# Editing a nanobody against IcmJ (DotN)

The starting design was a 112-residue nanobody (VHH) set against a largely helical surface of IcmJ (DotN) from Acetobacteraceae, possibly one domain of that protein. All structures and binding effects described here were computed, and none was measured.

Target sequence: MHDLVAHFRAPKGSLTTQLLPADAQTACACCGLAGATLTVSATPLCLVCAPAYAADEEQIDQHAALIWLPQFDQGSLSRLLRAAWTALLVCPVGQPTHTHALTVLDDLSARRETALEKIGTYFPARLRRAVSTLAPHHILKRQSAASGLRILPVAAWREQHSDALSTLLSNRSRTP

Starting nanobody: EVQLVESGGGLVQAGGSLRLSCVASGIPIRLLYLAWYRQPPGNERDWVATIFLSSIQYADSVKGRFTVSRDNAKNTLYLQMNSLEPEDTATYYCWDFFNDIWGQGTLVTVSS

Modelled complex:
């Protein structure tokens, strides 16, 4: 399980866009599915999961948002996102499956408002700055309050990596 | 691996009620995006209702008459159908958007 408060306080490497072979046989350490094409500190990750491990990057607020989703761990969220993004790729606009994918993505995006309500922001970098200066006895309270937070990649991340994501997702069969 | 099995279909008089069940295995049902579809005889499948987390949506034709619910302990999705009309006659399917898996279907026949 990814603990964002612990993640923000530990030393770590930068997100490294190190392309792995296109056959995509390497399993993602976060969601468990094949298709790891990136590393963060030698941890193999798929493009859908990578923002959660790169939450301390300076540009993270351009690529991802915090959402409140205690029902899913980070890996399960990524598997749902893969299904939704695959449906957008392979199902024409107007077909029911495409509409269902948009419904899922809209629901997830709306959960930014709950993150804002509970912790005061849905920007990962803002949360990082808030927790980086806490005294040790305040960290446990913040970790508890943040336990339902997840990293949701936004459309800009998907668009920036559209070719690689199309390759990753096109290997999955889906019917309308 | 997710599997879905529907049950509870049958013959009912117009104005009557039925409750359909869809039992999921392989993943907790609370984590799924599930939909009810129905296929009237000789027609295409029509969307009926959707449940994802706390969000539930209904087709206009069933709103107010049909209710979706979950029992997490039994890993079961329900469709409570009230005030049934002959045009509700169809094979009813549950569908898991996440895994793109359909159940086998359960037949509902509403007689006038």
């Amino acid at each position: 399980m990814h603990d964002l408060v612990a993640h923000f306080r530990a030393p770590k490497g930068s997100l490294t866009t190190q392309l792995l072979p296109a056959d995509a046989q390497t399993a993602c350490a976060c969601c468990g599915l094949a298709g790891a094409t990136l590393t963060v500190s030698a941890t193999p990750l798929c493009l859908v999961c990578a923002p959660a491990y790169a939450a301390d990057e300076e540009q993270i607020d351009q690529h991802a948002a915090l959402i409140w989703l205690p029902q899913f761990d980070q890996g399960s969220l990524s598997r749902l996102l893969r299904a939704a993004w695959t449906a957008l790729l392979v199902c024409p606009v107007g077909q029911p499956t495409h509409t269902h994918a948009l419904t899922v993505l809209d629901d997830l995006s709306a959960r930014r408002e709950t993150a804002l309500e509970k912790i005061g922001t849905y920007f990962p970098a803002r949360l990082r700055r808030a927790v980086s200066t806490l005294a040790p006895h305040h960290i446990l309270k913040r970790q508890s309050a943040a336990s339902g937070l997840r990293i949701l990649p936004v459309a800009a991340w998907r668009e920036q990596h559209s070719d690689a994501l199309s390759t990753l997702l096109s290997n999955r069969s889906r019917t309308p | 691996e997710v599997q879905l099995v529907e049950s509870g279909g049958g013959l009912v008089q117009a104005g009557g009620s039925l409750r359909l069940s869809c039992v999921a295995s392989g993943i907790p049902i609370r984590l799924l995006y599930l939909a009810w579809y129905r296929q009237p005889p000789g027609n295409e499948r029509d969307w009926v209702a959707t449940i994802f987390l706390s969000s539930i949506q209904y087709a206009d034709s069933v709103k107010g008459r049909f209710t979706v619910s979950r029992d997490n302990a039994k890993n079961t999705l329900y469709l409570q159908m009230n005030s049934l009309e002959p045009e509700d006659t169809a094979t009813y399917y549950c569908w898991d958007f996440f895994n793109d898996i359909w159940g086998q279907g359960t037949l509902v026949t509403v007689s006038s």

Numbering runs sequentially along each chain rather than following an antibody scheme.

In the starting model, the binder's CDR3 laid Phe97 across the target's Ala83, Ala84, Ala87, Val104 and their neighbours, while the binder's Asp100 hydrogen-bonded to target Thr175. The binder's Tyr33, Tyr37, Trp47 and Trp95 gathered around target His100. Its Leu31, Phe52 and Leu53 met target Phe72. Each variant was built from, and compared with, the best design so far, called the incumbent.

## 1. L31I

The CDR1 edit L31I left predicted affinity about the same. Isoleucine rested against target Phe72 as leucine had, though the binder's Phe97 lost touch with target Thr97. The two side chains match in size and hydrophobicity, which probably made them interchangeable here. The starting design remained the incumbent.

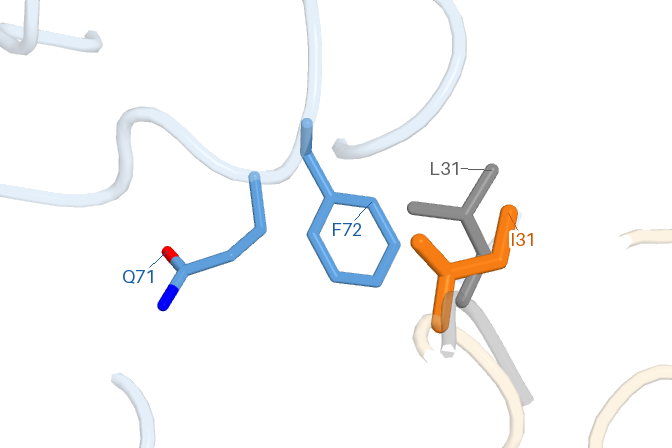
L31I near target Gln71 and Phe72, with the old side chain gray, the new one orange and target residues blue. The close-ups each come from a single predicted structure, whose polar contacts are dashed; the text counts only contacts that most of the models share.

## 2. F98D

With F98D in CDR3, predicted affinity fell sharply. Phe98 had covered target Leu80 and made a backbone hydrogen bond to target Arg172, whereas the variant could not be placed reliably. A short, charged aspartate is presumably a poor cover for a leucine. The edit was dropped.

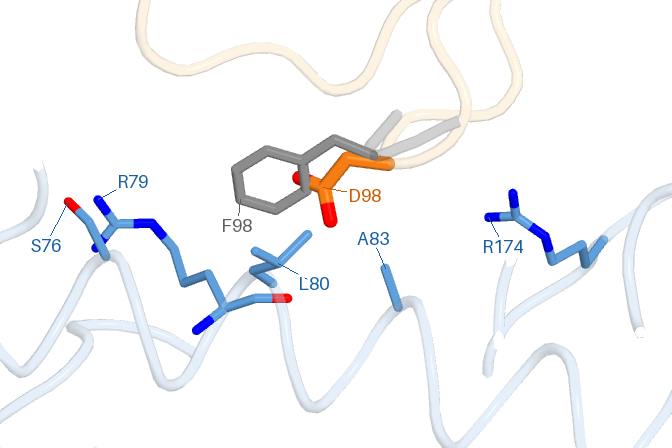
F98D laid onto the earlier design's pose, with target Ser76, Arg79, Leu80, Ala83 and Arg174.

## 3. W95N

W95N, at the base of CDR3, ranked far lower. Trp95 had leaned on target His100, but asparagine found no lasting partner. The binder's Tyr33 also lost its hydrogen bond to His100, and its Leu53 and Phe97 left target Phe72 and Thr97, although its Trp102 reached target Thr175. The large indole may have braced the surrounding interface. Trp95 stayed.

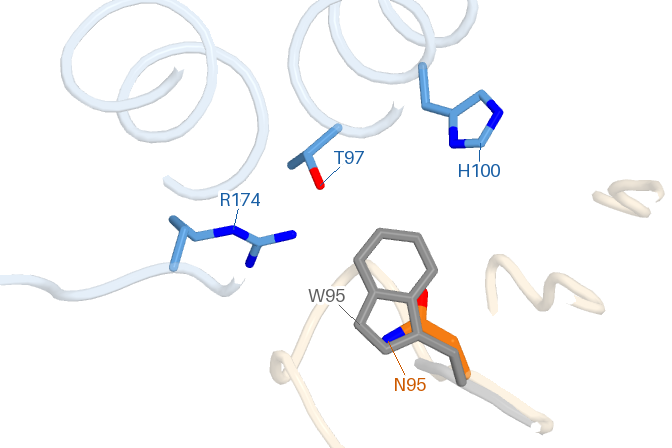
W95N with target Thr97, His100 and Arg174.

## 4. F52K

The CDR2 edit F52K was expected to reduce affinity greatly. Phe52 had spanned target Phe72, Leu80 and Asp107, and with lysine no dependable binding mode emerged. Lysine might in principle pair with Asp107, but the mostly nonpolar site seemed to need the ring more. The incumbent was unchanged.

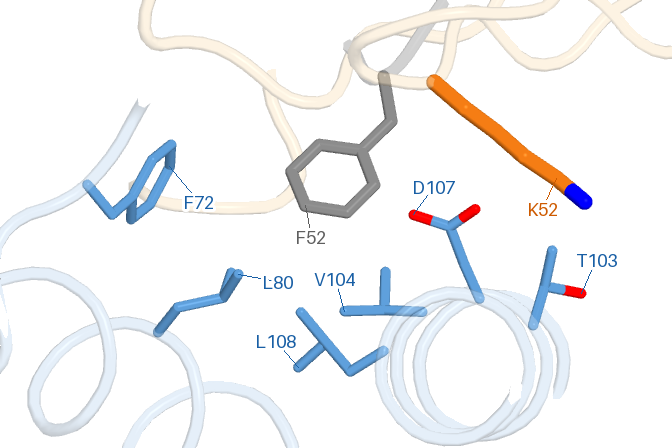
F52K with target Phe72, Leu80, Thr103, Val104, Asp107 and Leu108.

## 5. L31E

L31E was a poorer predicted binder. Glutamate still touched target Phe72, but the binder's Leu53 no longer did. A carboxylate probably disturbed this small hydrophobic cluster, and the edit was not kept.

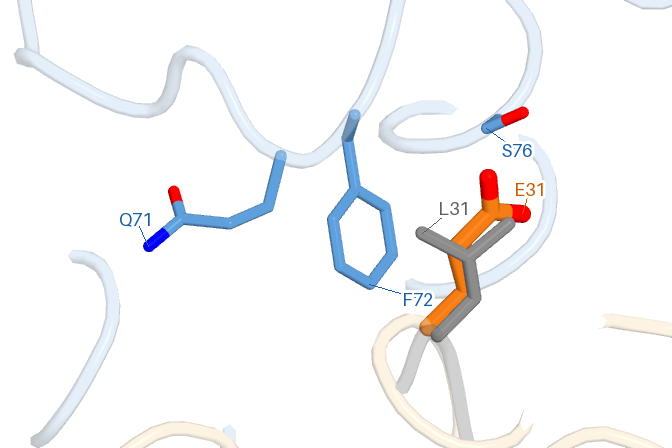
L31E with target Gln71, Phe72 and Ser76.

## 6. L31Y

Predicted affinity decreased with L31Y. Tyrosine lay against target Gln71 instead of Phe72, and the binder's Leu53 again came off Phe72. The binder's Phe97 gained target Leu80 but lost Thr97. Together, the substitutions at 31 suggested a preference for a medium-sized aliphatic side chain, so leucine stayed.

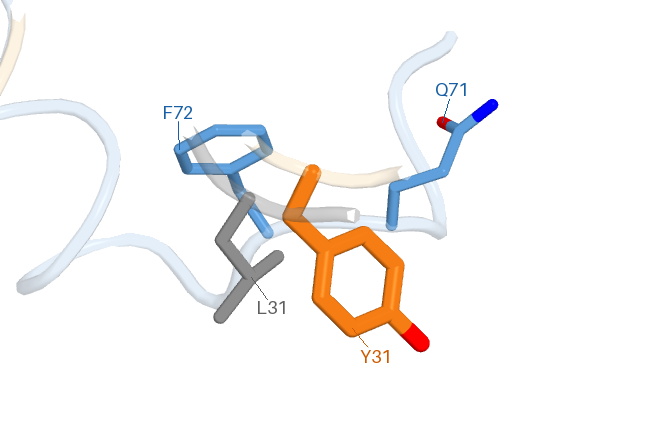
L31Y with target Gln71 and Phe72.

## 7. S55D and F98R

S55D in CDR2 and F98R in CDR3 together ranked higher. Ser55 had hydrogen-bonded to target Asp107; aspartate instead formed a salt bridge with target Arg111, while sitting near the like charge of Asp107. Arg98 gave up the backbone bond to target Arg172 and lay along target Arg79 and Leu80, despite sharing Arg79's charge. Its long hydrocarbon stem could plausibly cover Leu80 where aspartate could not.

Elsewhere, the binder's Tyr33 gained target Thr103 and its Phe97 gained Leu80, while its Phe97 and Asp100 drew away from target Arg174. The gain could not be assigned to either edit alone. Both were carried into the new incumbent.

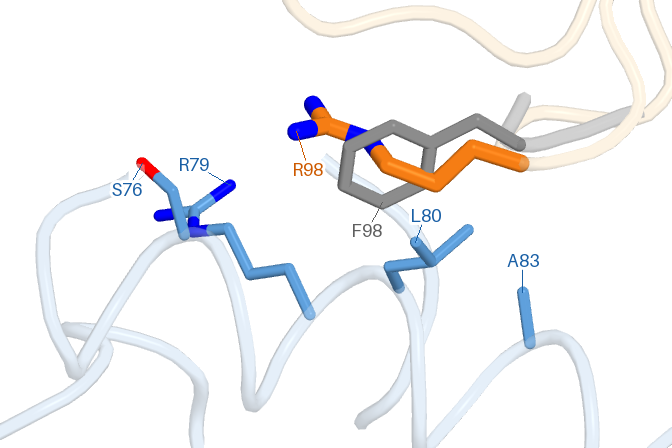
F98R with target Ser76, Arg79, Leu80 and Ala83.

## 8. F52V and F97S

Combining F52V with F97S made a much poorer predicted binder. In the incumbent, Phe52 touched target Phe72, Leu80, Asp107 and Leu108, and Phe97 covered the alanine-rich helical patch. The variant had no trustworthy placement. Shrinking both rings likely removed much of the nonpolar contact, though their shares could not be separated. Neither edit was kept.

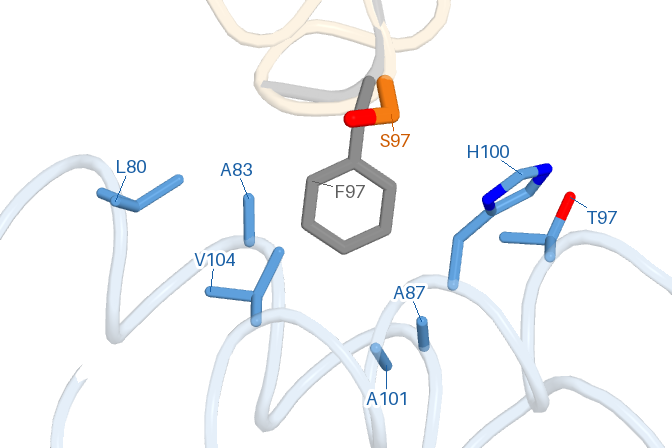
F97S laid onto the earlier design's pose, with target Leu80, Ala83, Ala87, Thr97, His100, Ala101 and Val104.

## 9. R98V

R98V was expected to enhance affinity. Valine traded arginine's contact with target Arg79 for one with Ala83 and kept Leu80. The binder's Trp47, Trp95 and Asp100 picked up target His100, Thr97 and Arg174 respectively, while its Tyr33 lost Thr103. Removing the charge repulsion while retaining nonpolar cover was the likely benefit. This variant, carrying Asp55 and Val98, became the incumbent.

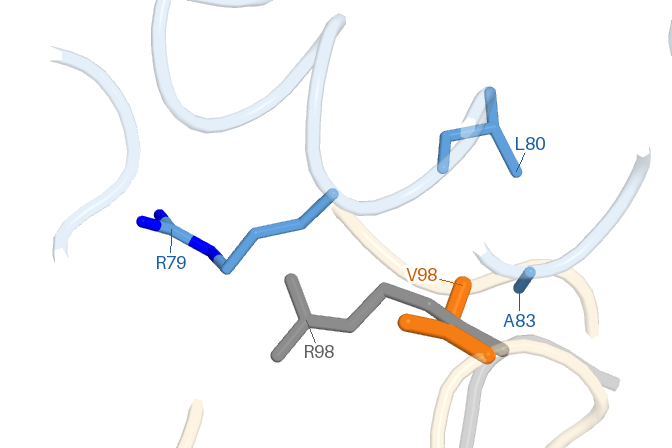
R98V with target Arg79, Leu80 and Ala83.

## 10. F52H

Predicted affinity fell with F52H. Histidine only grazed target Phe72, Leu80 and Asp107, against which phenylalanine had sat firmly. A smaller, more polar ring apparently filled the space less well, so Phe52 was retained.

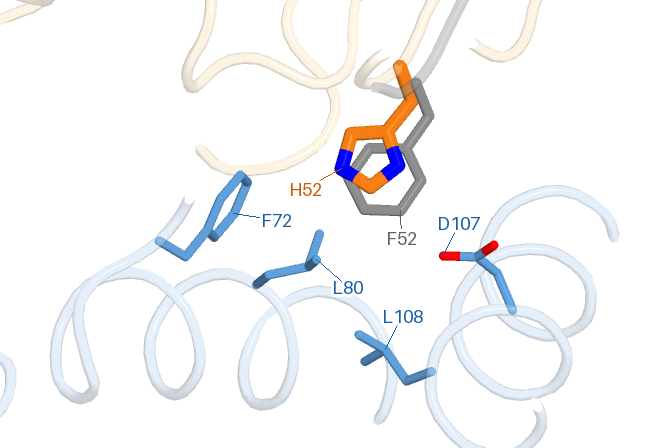
F52H with target Phe72, Leu80, Asp107 and Leu108.

## 11. Y33S and V98W

Y33S in CDR1, paired with V98W, ranked far below the incumbent. Tyr33 had hydrogen-bonded to target His100 and pressed against it and Val104, while Val98 had touched target Leu80 and Ala83. The variant's position on the target was uncertain. Serine may have left a gap, tryptophan may have crowded the helix, or both. The pair was discarded.

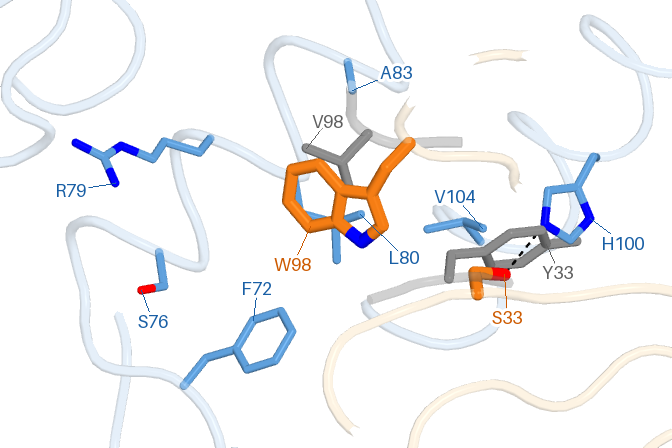
V98W and Y33S with target Phe72, Ser76, Arg79, Leu80, Ala83, His100 and Val104.

## 12. S54D

S54D in CDR2 made no appreciable difference to predicted affinity. Neither serine nor aspartate engaged the target consistently, which probably explains why the added charge mattered little. The incumbent kept Ser54.

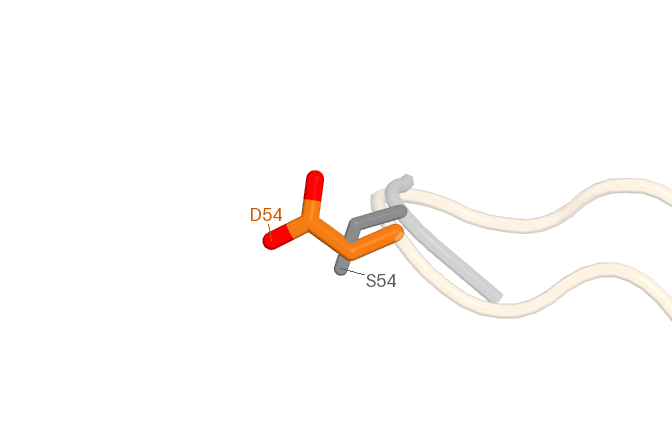
S54D, with no target residue close enough to be drawn.

## 13. L31I and F97P

Predicted affinity decreased steeply with L31I and F97P. Leu31 had touched target Phe72, and Phe97 had spread from target Leu80 to Val104, with a backbone hydrogen bond to target Arg174. No reliable complex was obtained for the variant. Because L31I alone had been neutral in the starting design, proline was the likelier cause: it removes the aromatic ring, lacks a backbone NH and constrains the loop. Both edits were dropped.

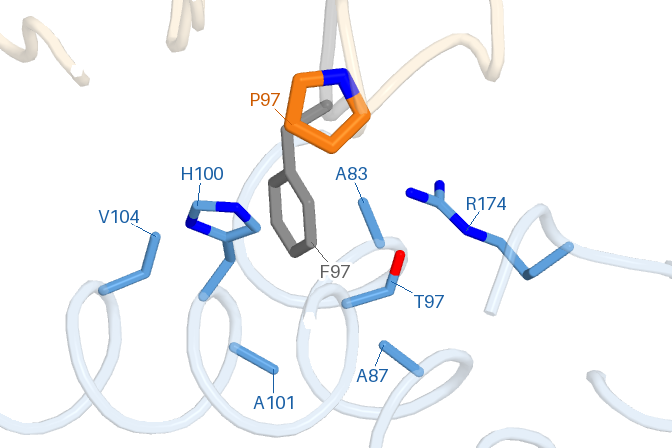
F97P laid onto the earlier design's pose, with target Ala83, Ala87, Thr97, His100, Ala101, Val104 and Arg174.

## 14. F52K and D55K

F52K with D55K ranked much lower. Lys52 touched target Thr103 instead of Phe72, Leu80 and Asp107. Lys55 made no persistent contact, so reversing the charge near Asp107 produced no salt bridge. The binder's Tyr33 shifted from target His100 to Leu80, and its Leu53 from target Gln71 to Arg111. F52K alone had already been very damaging, leaving the effect of D55K unclear. The incumbent stood.

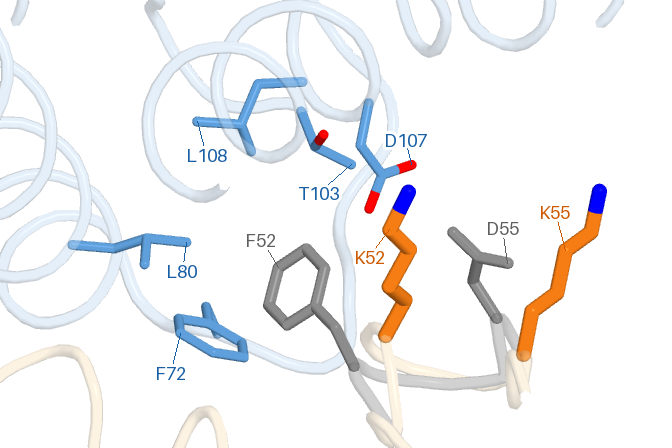
F52K and D55K with target Phe72, Leu80, Thr103, Asp107 and Leu108.

## 15. D100L

The CDR3 edit D100L brought a large fall in predicted affinity. Asp100 had hydrogen-bonded to both the backbone and side chain of target Thr175. Leucine, whose side chain cannot make such bonds, merely rested against target Ser173 and Arg174. This polar loop seemed to need a polar partner, and Asp100 was kept.

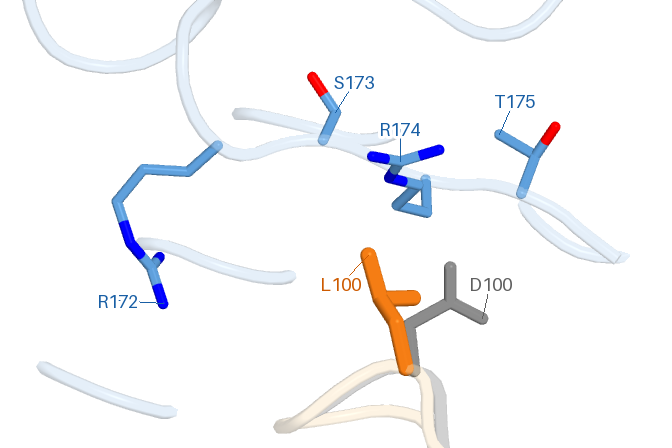
D100L with target Arg172, Ser173, Arg174 and Thr175.

## The final design and what the target favors

The best design was variant 9, which differed from the start by S55D and F98V. It was a far better predicted binder than the starting design, with a confidently modelled interface.

Final nanobody: EVQLVESGGGLVQAGGSLRLSCVASGIPIRLLYLAWYRQPPGNERDWVATIFLSDIQYADSVKGRFTVSRDNAKNTLYLQMNSLEPEDTATYYCWDFVNDIWGQGTLVTVSS

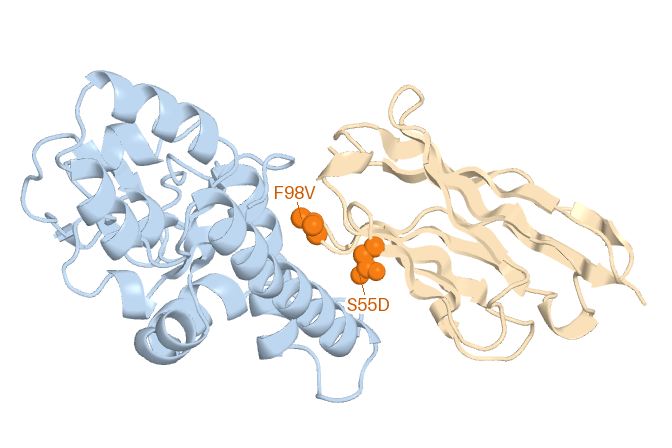
The final complex, with the target pale blue, the binder pale orange and the side chains that differ from the start as orange spheres.

The predictions favored a hydrophobic centre on the binder: Phe52 against target Phe72 and Leu80, and Phe97 on the alanine-rich patch, although position 97 was only changed alongside other edits. At the binder's position 31 they favored leucine or isoleucine over glutamate or tyrosine. At 98, compact, nonpolar valine beat arginine, and aspartate fared badly.

Around target His100, they favored keeping the binder's Trp95 and, less certainly, its Tyr33. The loop at target Thr175 was best served by the hydrogen-bonding Asp100. The binder's position 54 tolerated a negative charge. Its Asp55 was never tested alone, and the salt bridge to target Arg111 was absent from the final model, so its contribution remained uncertain.

The main things the predictions argued against were shrinking the central aromatics, placing charge against the target's nonpolar patch, and replacing the hydrogen bonds to its Thr175 with hydrophobic contact.